The target was a JAB domain-containing protein from the TACK group.

Target sequence: MFFGKKKTQTRIPVRRMVVLARQAADGVITYAKSCHPNEGILILQGKHKENTTFITGLVIPPFSTHGPFYSGFSGYELPFDLSYIGTVHSHPSGSMRPSLEDLHNYFGVVSLIISHPYDYQTISAFDRNGNSLDLEISAE

Starting nanobody (VHH), numbered sequentially along the chain: QVQLVESGGGLVRTGGSLRLSCAASGSTEGLLNFKWYRQAPGLQREWIATITFRGSVSYASSVEGRFTGSRENEETVYLYLNNLEPEDTAVYYCEVFDSRTFKTYWGQGTQVTVSS

Co-folded model of the target and the binder:
């Protein structure tokens, strides 16, 4: 039947796991609160291995601008650094879903959203297509 | 380590005005956003204003139009309280975010009492 076709079956992909270090999660929460009611954005540092993205550091972008959140910095002004794997930005509105602009301005391999009232339960992760990723906040 | 000191509180009659100050000292090179909060007896701490690194100010709806925040420099911000009412009676707190440590620091507060 279907052996004679040699067609690669599309498997339901395993959702990628994102592991956010506790200290980075705390930093994201503190930063978002400090920016409130304005949106804030941070660059995420870490590594991506197979099906898991590890986030261990935060960088404040070296510049700020108006407009969409991701237009607040230019990738051309950032030093090259393989540890820069994504962004997190805050939603003062409380929305936990990416906007079309968020997806248009996607940077790296992971994006986090932290939503008002800014705590561990209001951090969400998504891929470049807006699909939710599994998120774990590690003890370390 | 950052230390914050609020000042300028006091007793004032309804309709009066005060200027609160918040001055940071210590390792102040990474300070970004300042925020003002207040807490009346028996109530939760209420956010009042955010003063960004660049000096723009956002206000809670409860005080917009009556209170004005400003930033003198990286270490000092003000909150001008105008048209004060007894409901504005509270301890006013200043908070600052330090980008080098990703921590916030709080002052001890300054009492504002508005008499009828």
């Amino acid at each position: 039947m279907f052996f004679g076709k040699k067609k690669t079956q599309t498997r339901i992909p395993v959702r990628r796991m994102v592991v956010l270090a506790r200290q980075a999660a705390d930093g994201v929460i503190t930063y978002a609160k400090s920016c409130h009611p304005n949106e804030g954005i941070l660059i995420l540092q870490g590594k991506h291995k197979e099906n898991t993205t590890f986030i261990t550091g935060l960088v404040i972008p070296p510049f700020s601008t108006h407009g969409p959140f991701y237009s607040g910095f230019s990738g051309y002004e950032l030093p090259f650094d393989l540890s820069y794997i994504g962004t997190v930005h805050s939603h003062p509105s409380g929305s936990m879903r990416p906007s079309l602009e968020d997806l248009h301005n996607y940077f790296g391999v992971v994006s986090l959203i932290i939503s008002h009232p800014y705590d561990y339960q209001t951090i969400s992760a998504f891929d470049r297509n807006g699909n939710s990723l599994d998120l774990e906040i590690s003890a370390e | 380590q950052v230390q914050l000191v609020e000042s300028g509180g006091g007793l004032v009659r309804t309709g009066g005005s005060l200027r609160l100050s918040c001055a940071a000292s210590g390792s102040t090179e990474g300070l970004l956003n300042f925020k003002w909060y207040r807490q009346a007896p028996g109530l939760q701490r209420e956010w009042i204003a955010t003063i960004t690194f660049r000096g723009s100010v956002s206000y809670a709806s409860s005080v917009e139009g009556r209170f004005t925040g400003s930033r003198e420099n990286e270490e000092t911000v003000y909150l001008y309280l105008n048209n004060l009412e007894p409901e504005d009676t509270a301890v006013y707190y200043c908070e600052v975010f330090d980008s080098r440590t990703f921590k916030t620091y709080w002052g001890q507060g300054t009492q504002v009492t508005v008499s009828s």

All structures and binding effects described here were computed rather than measured, so however plausible they seem, they remain predictions.

## Mutant 1: Lys35→Tyr

The starting design served as the first template. Its Lys35, in CDR1, hydrogen-bonded to the backbone of target Lys33 and His36 and lay against target Ser34. With Lys35→Tyr, the design ranked far lower, and the swap was dropped. The mutant could not be placed reliably on the target. A rigid aromatic ring was probably unable to present a hydrogen-bond donor where the slender, flexible lysine had held one.

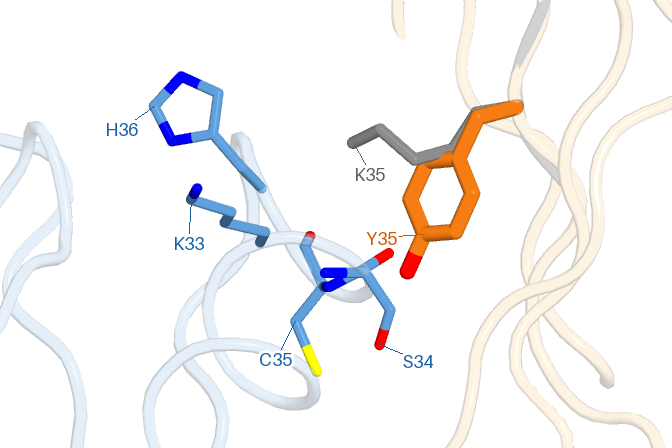
Lys35→Tyr laid onto the template's pose beside target Lys33, Ser34, Cys35 and His36, with the old side chain gray, the new one orange and target residues blue. Here and below, any dashes link polar atoms that lie close in one sampled model; the discussion ignores those that don't recur across predictions.

## Mutant 2: Glu29→Ser

Glu29→Ser shortened and neutralized a CDR1 residue that had no lasting contact with the target. The mutant ranked about level with the template, which was retained. Serine did not engage the target either, so there appeared to be little to gain or lose here in this background.

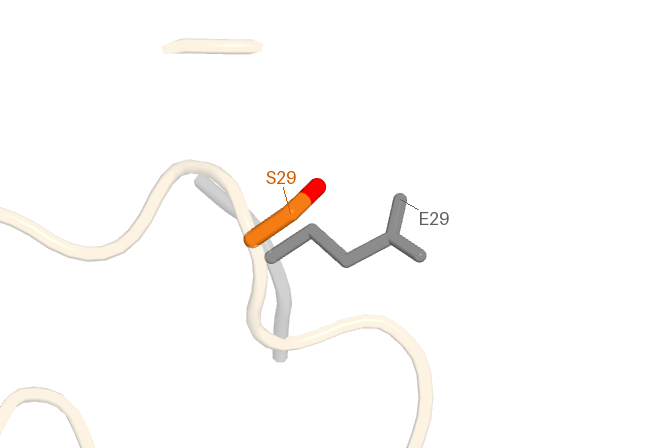
Glu29→Ser, with no target residue near enough to be drawn.

## Mutant 3: Arg54→Lys

Arg54 of CDR2 only grazed target Ser64. The swap Arg54→Lys kept the positive charge while replacing the broad guanidinium group with a compact amine. It ranked far better, and this mutant became the template. Lys54 made a similarly faint contact, now with target Thr65. The slimmer side chain may have been easier to accommodate at the edge of the interface, but the contacts did not explain so large a gain.

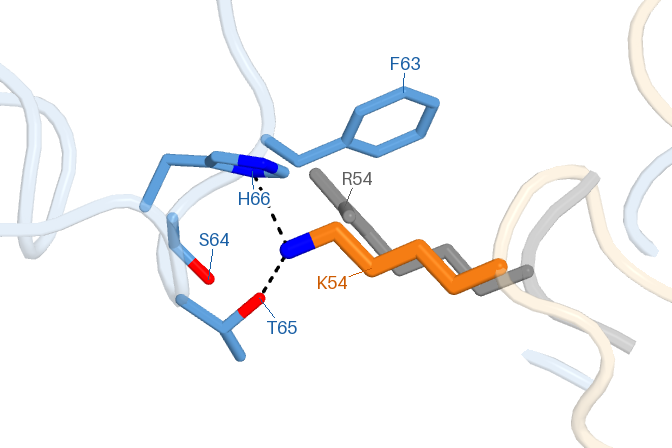
Arg54→Lys near target Phe63, Ser64, Thr65 and His66.

## Mutant 4: Thr104→Val

In CDR3, Thr104 brushed Thr30 on the target's helix. Thr104→Val preserved the branched shape but put a methyl group in place of the hydroxyl. The result ranked far worse, so threonine stayed. Valine made the same light contact with Thr30, leaving the loss without an evident cause at the interface. The hydroxyl may have mattered for solvation or for the conformation of CDR3.

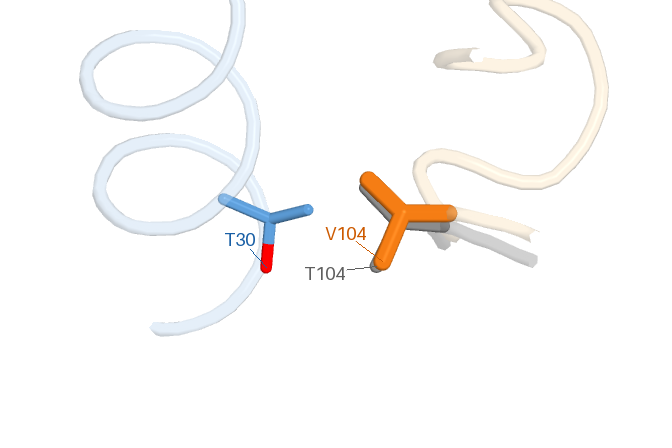
Thr104→Val beside target Thr30.

## Mutant 5: Ser58→Trp

Ser58 of CDR2 rested against Pro37 in a target loop, and Ser58→Trp introduced a much larger, aromatic side chain there. This mutant ranked far below the template and was discarded. Its position on the target was uncertain. Although tryptophan often stacks well on proline, the indole may have been too large for a spot where serine already reached the target.

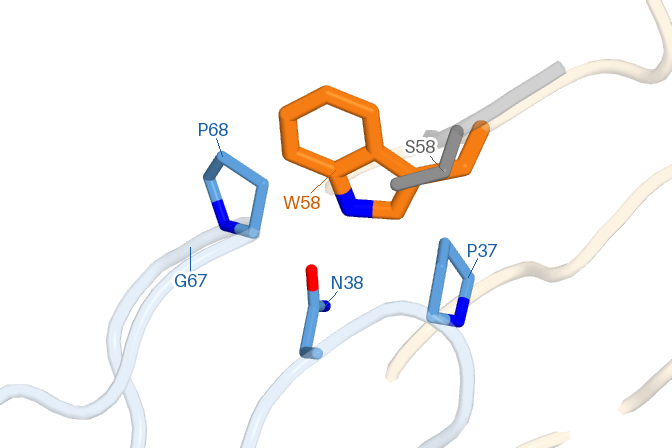
Ser58→Trp near target Pro37, Asn38, Gly67 and Pro68.

## Mutant 6: Lys54→Thr

Lys54→Thr placed a short, neutral residue at the CDR2 position that had been in faint contact with target Thr65. The design ranked lower, and lysine was kept. Thr54 had no persistent contact with the target, which suggested that some reach was useful. Neither length nor charge alone could account for the preference, however, since arginine offered both and had also ranked below lysine.

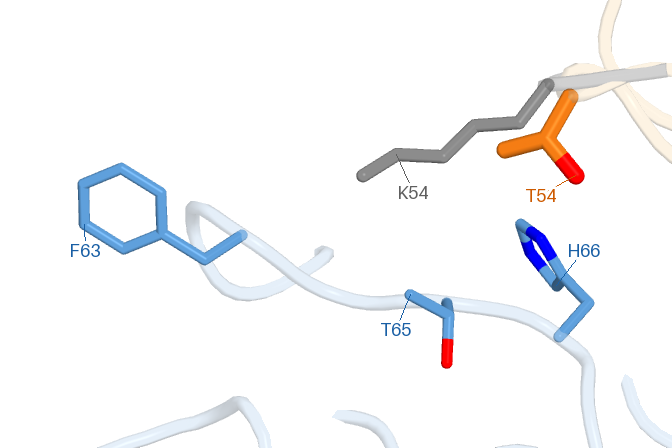
Lys54→Thr near target Phe63, Thr65 and His66.

## Mutant 7: Phe97→Met

The ring of Phe97, in CDR3, lay on Thr30, Tyr31 and Ser34 along one face of the target's helix. Phe97→Met exchanged it for a flexible chain that was still hydrophobic. The mutant ranked far worse and was not carried forward. No dependable binding arrangement emerged. Hydrophobicity alone seemed insufficient, and the flat, rigid ring probably covered the helix in a way that methionine could not.

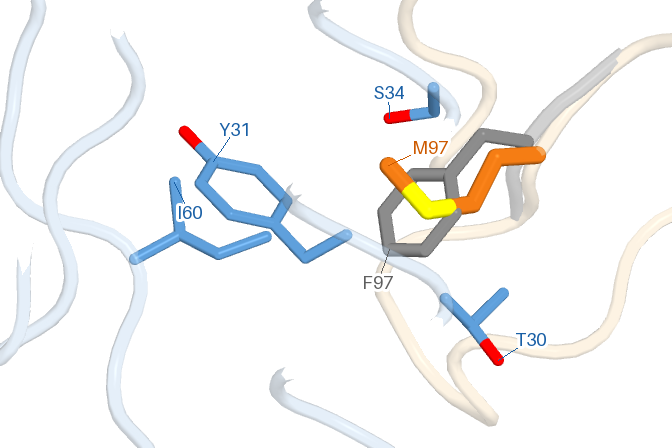
Phe97→Met laid onto the template's pose beside target Thr30, Tyr31, Ser34 and Ile60.

## Mutant 8: Glu29→Ser with Lys54

Glu29→Ser was made again, now in the template carrying Lys54, where Glu29 of CDR1 still had no stable contact with the target. This time the design ranked far lower, and glutamate was retained. Ser29 remained out of contact, while binder Phe53 newly settled against target Ser64. These contacts did not explain the loss, although an indirect shift of the loops was possible. A swap that had been neutral in one background thus proved costly in a nearly identical one.

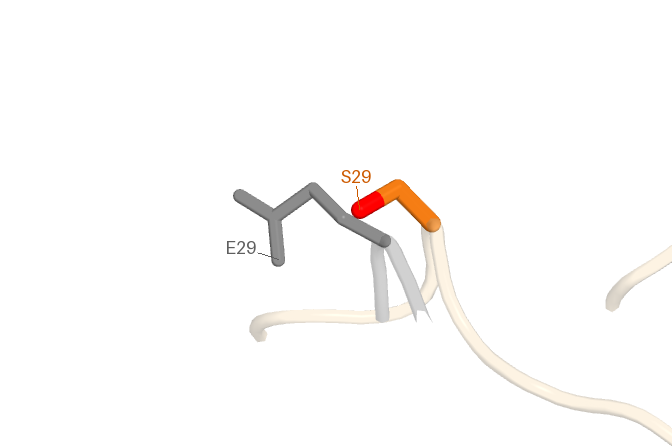
Glu29→Ser in the Lys54 background, with no target residue within drawing range.

## Mutant 9: Ser58→Ala

Ser58→Ala removed only the hydroxyl from the CDR2 residue lying against target Pro37. The template ranked far higher than this mutant and remained in place. Alanine still met Pro37, so a lost contact was not the explanation. Taken with the tryptophan result, this suggested a need for a residue both small and polar, whose hydroxyl perhaps supported the local structure or interacted with water.

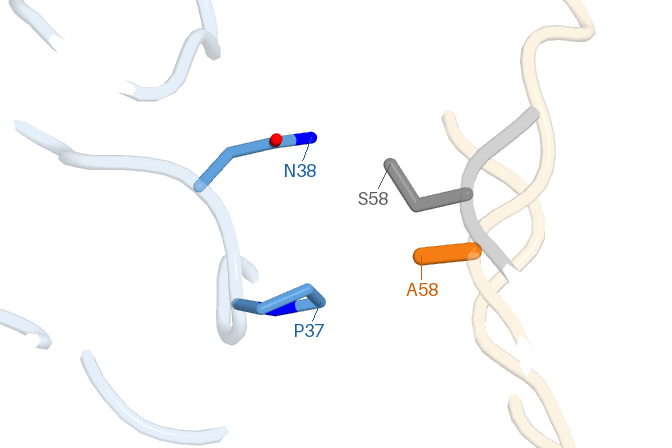
Ser58→Ala beside target Pro37 and Asn38.

## Mutant 10: Phe102→Leu

Phe102 of CDR3 occupied a largely hydrophobic patch on the target, formed by Gly27 and Tyr31 of the helix, Leu42 and Leu58 of the strands, and Ile60 of a loop. Phe102→Leu gave a design that ranked far worse and was set aside. Its placement on the target could not be established. Leucine suited the patch in polarity, but it was probably too small to span it and offered no ring to pair with Tyr31.

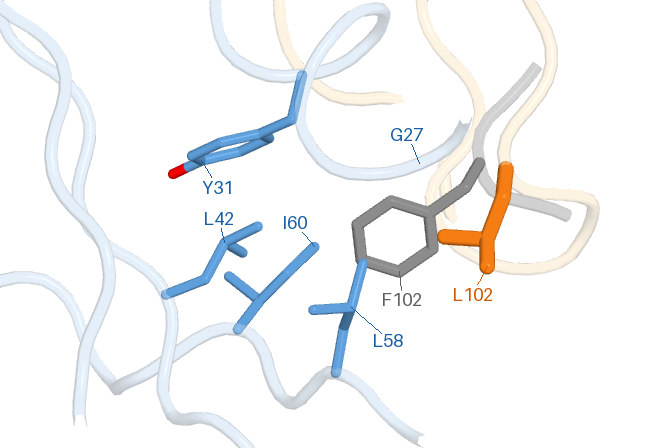
Phe102→Leu laid onto the template's pose among target Gly27, Tyr31, Leu42, Leu58 and Ile60.

## Mutant 11: Phe102→Ile

Phe102→Ile put a side chain branched closer to the backbone at the same CDR3 position, where the ring had touched target Gly27, Tyr31, Leu42, Leu58 and Ile60. This mutant also ranked far lower, and phenylalanine stayed. Again, the modelled complex was unreliable. The similar outcomes of the two isomers pointed to the missing aromatic ring, rather than the position of the branch, as the likely cause.

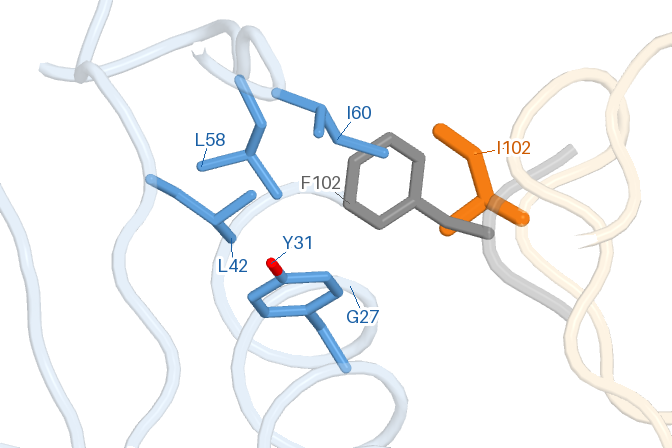
Phe102→Ile laid onto the template's pose among target Gly27, Tyr31, Leu42, Leu58 and Ile60.

## Mutant 12: Lys35→Glu

Lys35→Glu reversed the charge of the CDR1 residue that bonded to the backbone of target Lys33 and His36 and touched Ser34. The design ranked far worse than the template and was abandoned. It had no well-defined position on the target. The end of a helix, as found here, typically exposes backbone carbonyl oxygens. A carboxylate would have no hydrogen to donate to them and would probably be repelled.

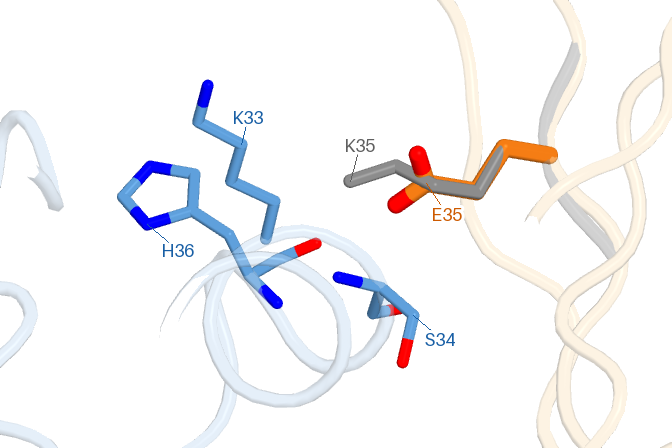
Lys35→Glu laid onto the template's pose beside target Lys33, Ser34 and His36.

## Mutant 13: Lys35→Gln

With Lys35→Gln, a neutral amide replaced the amine at the CDR1 position contacting target Ser34 and the backbone of Lys33 and His36. The mutant ranked better and was adopted as the template, with Lys54 retained. Gln35 preserved the backbone hydrogen bonds and the contact with Ser34, and binder Thr104 now sat more fully against target Thr30.

A positive charge was therefore unnecessary. The position seemed to need a slender, flexible hydrogen-bond donor, a description that fitted lysine and glutamine but neither tyrosine nor glutamate. Glutamine may have had the advantage because a neutral group costs less to bury than a charged one.

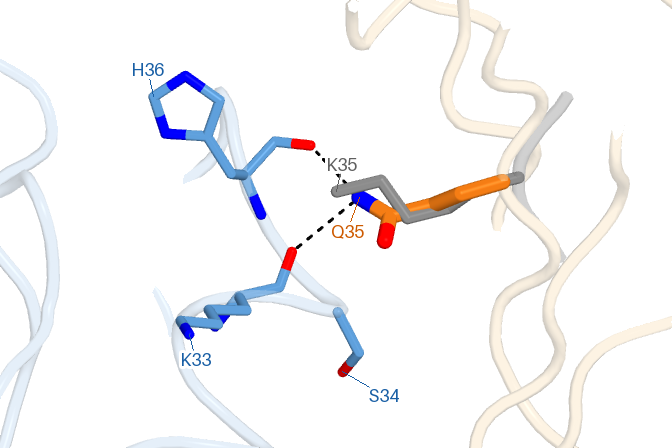
Lys35→Gln beside target Lys33, Ser34 and His36.

## Mutant 14: Phe97→Tyr

Phe97→Tyr added a hydroxyl to the CDR3 ring that covered target Thr30, Tyr31 and Ser34. The design ranked far lower, leaving the template unchanged. How the mutant would sit on the target was unclear. Since the ring was preserved, the hydroxyl was the likely cause, either crowding a close fit or becoming buried without a partner.

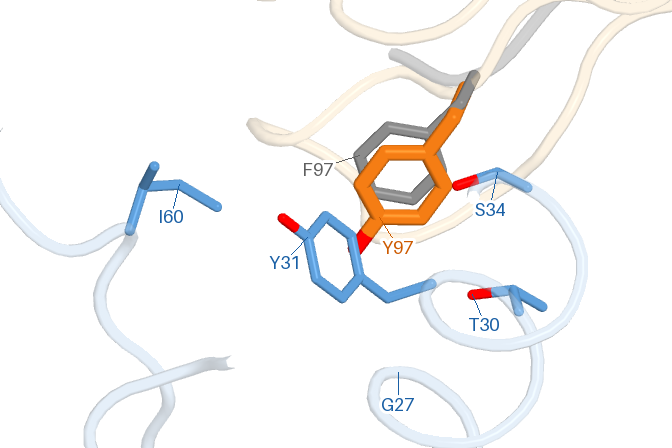
Phe97→Tyr near target Gly27, Thr30, Tyr31, Ser34 and Ile60.

## Mutant 15: Phe102→Asp

Phe102→Asp brought a short acidic residue to the CDR3 position facing target Gly27, Tyr31, Leu42, Leu58 and Ile60. It ranked far worse and was not kept. No trustworthy complex was obtained. Like leucine and isoleucine, aspartate lacked the ring that appeared to fill the patch, and its charge would also have been poorly accommodated among nonpolar side chains.

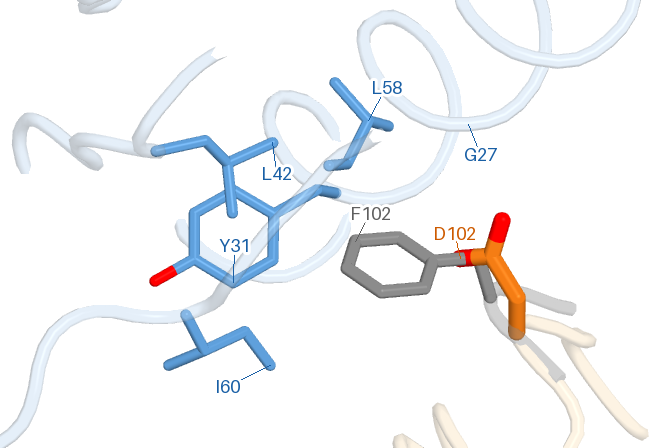
Phe102→Asp laid onto the template's pose among target Gly27, Tyr31, Leu42, Leu58 and Ile60.

## Mutant 16: Phe97→Asp

In Phe97→Asp, a carboxylate replaced the CDR3 ring resting on target Thr30, Tyr31 and Ser34. The mutant ranked far below the template, which was kept. The prediction did not settle on a clear binding mode. Together with methionine and tyrosine, aspartate suggested that this face of the helix required a side chain both flat and wholly nonpolar.

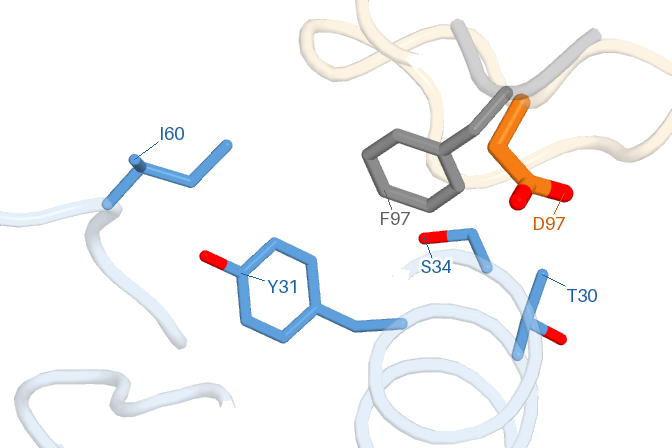
Phe97→Asp laid onto the template's pose beside target Thr30, Tyr31, Ser34 and Ile60.

## Final design and target preferences

The best design overall was mutant 13, which carried Arg54→Lys and Lys35→Gln. It ranked far higher than the starting nanobody, and its interface was predicted with confidence.

Final sequence: QVQLVESGGGLVRTGGSLRLSCAASGSTEGLLNFQWYRQAPGLQREWIATITFKGSVSYASSVEGRFTGSRENEETVYLYLNNLEPEDTAVYYCEVFDSRTFKTYWGQGTQVTVSS

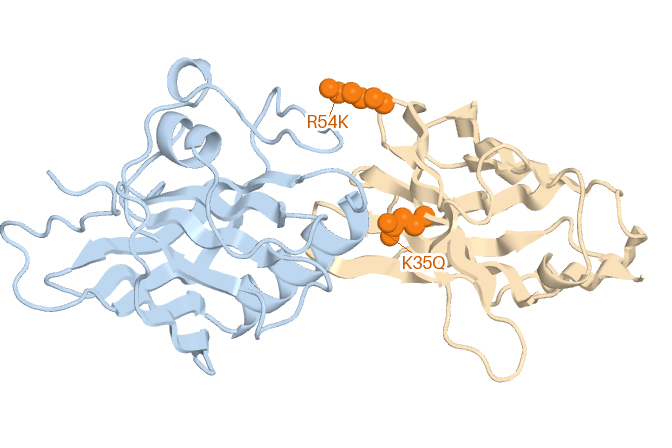
The whole final complex, with the target pale blue, the binder pale orange and the side chains that differ from the start shown as orange spheres.

The predicted interface centered on the target's helix and the loop following it. Binder Phe102 filled the patch of Gly27, Tyr31, Leu42, Leu58 and Ile60, while binder Phe97 and Thr104 lay along the helix. Binder Asn33 hydrogen-bonded to the backbone of target Ser34, Gln35 to that of Lys33 and His36, and Thr50 to that of His36. Binder Trp47, in the framework, joined Ser58 against target Pro37. Asn33, Trp47 and Thr50 were never varied, so their tolerance of change remained unknown.

In the binder, the predictions favored phenylalanine at both 97 and 102, and a slender hydrogen-bond donor at 35, preferably neutral glutamine. They also favored the small hydroxyl-bearing residues Ser58 and Thr104, along with Lys54 and, in its presence, Glu29, although contacts explained these preferences poorly. They argued against aliphatic or acidic replacements for either phenylalanine, a ring hydroxyl at 97, tyrosine or an acid at 35, bulk at 58, and loss of the hydroxyl at 58 or 104.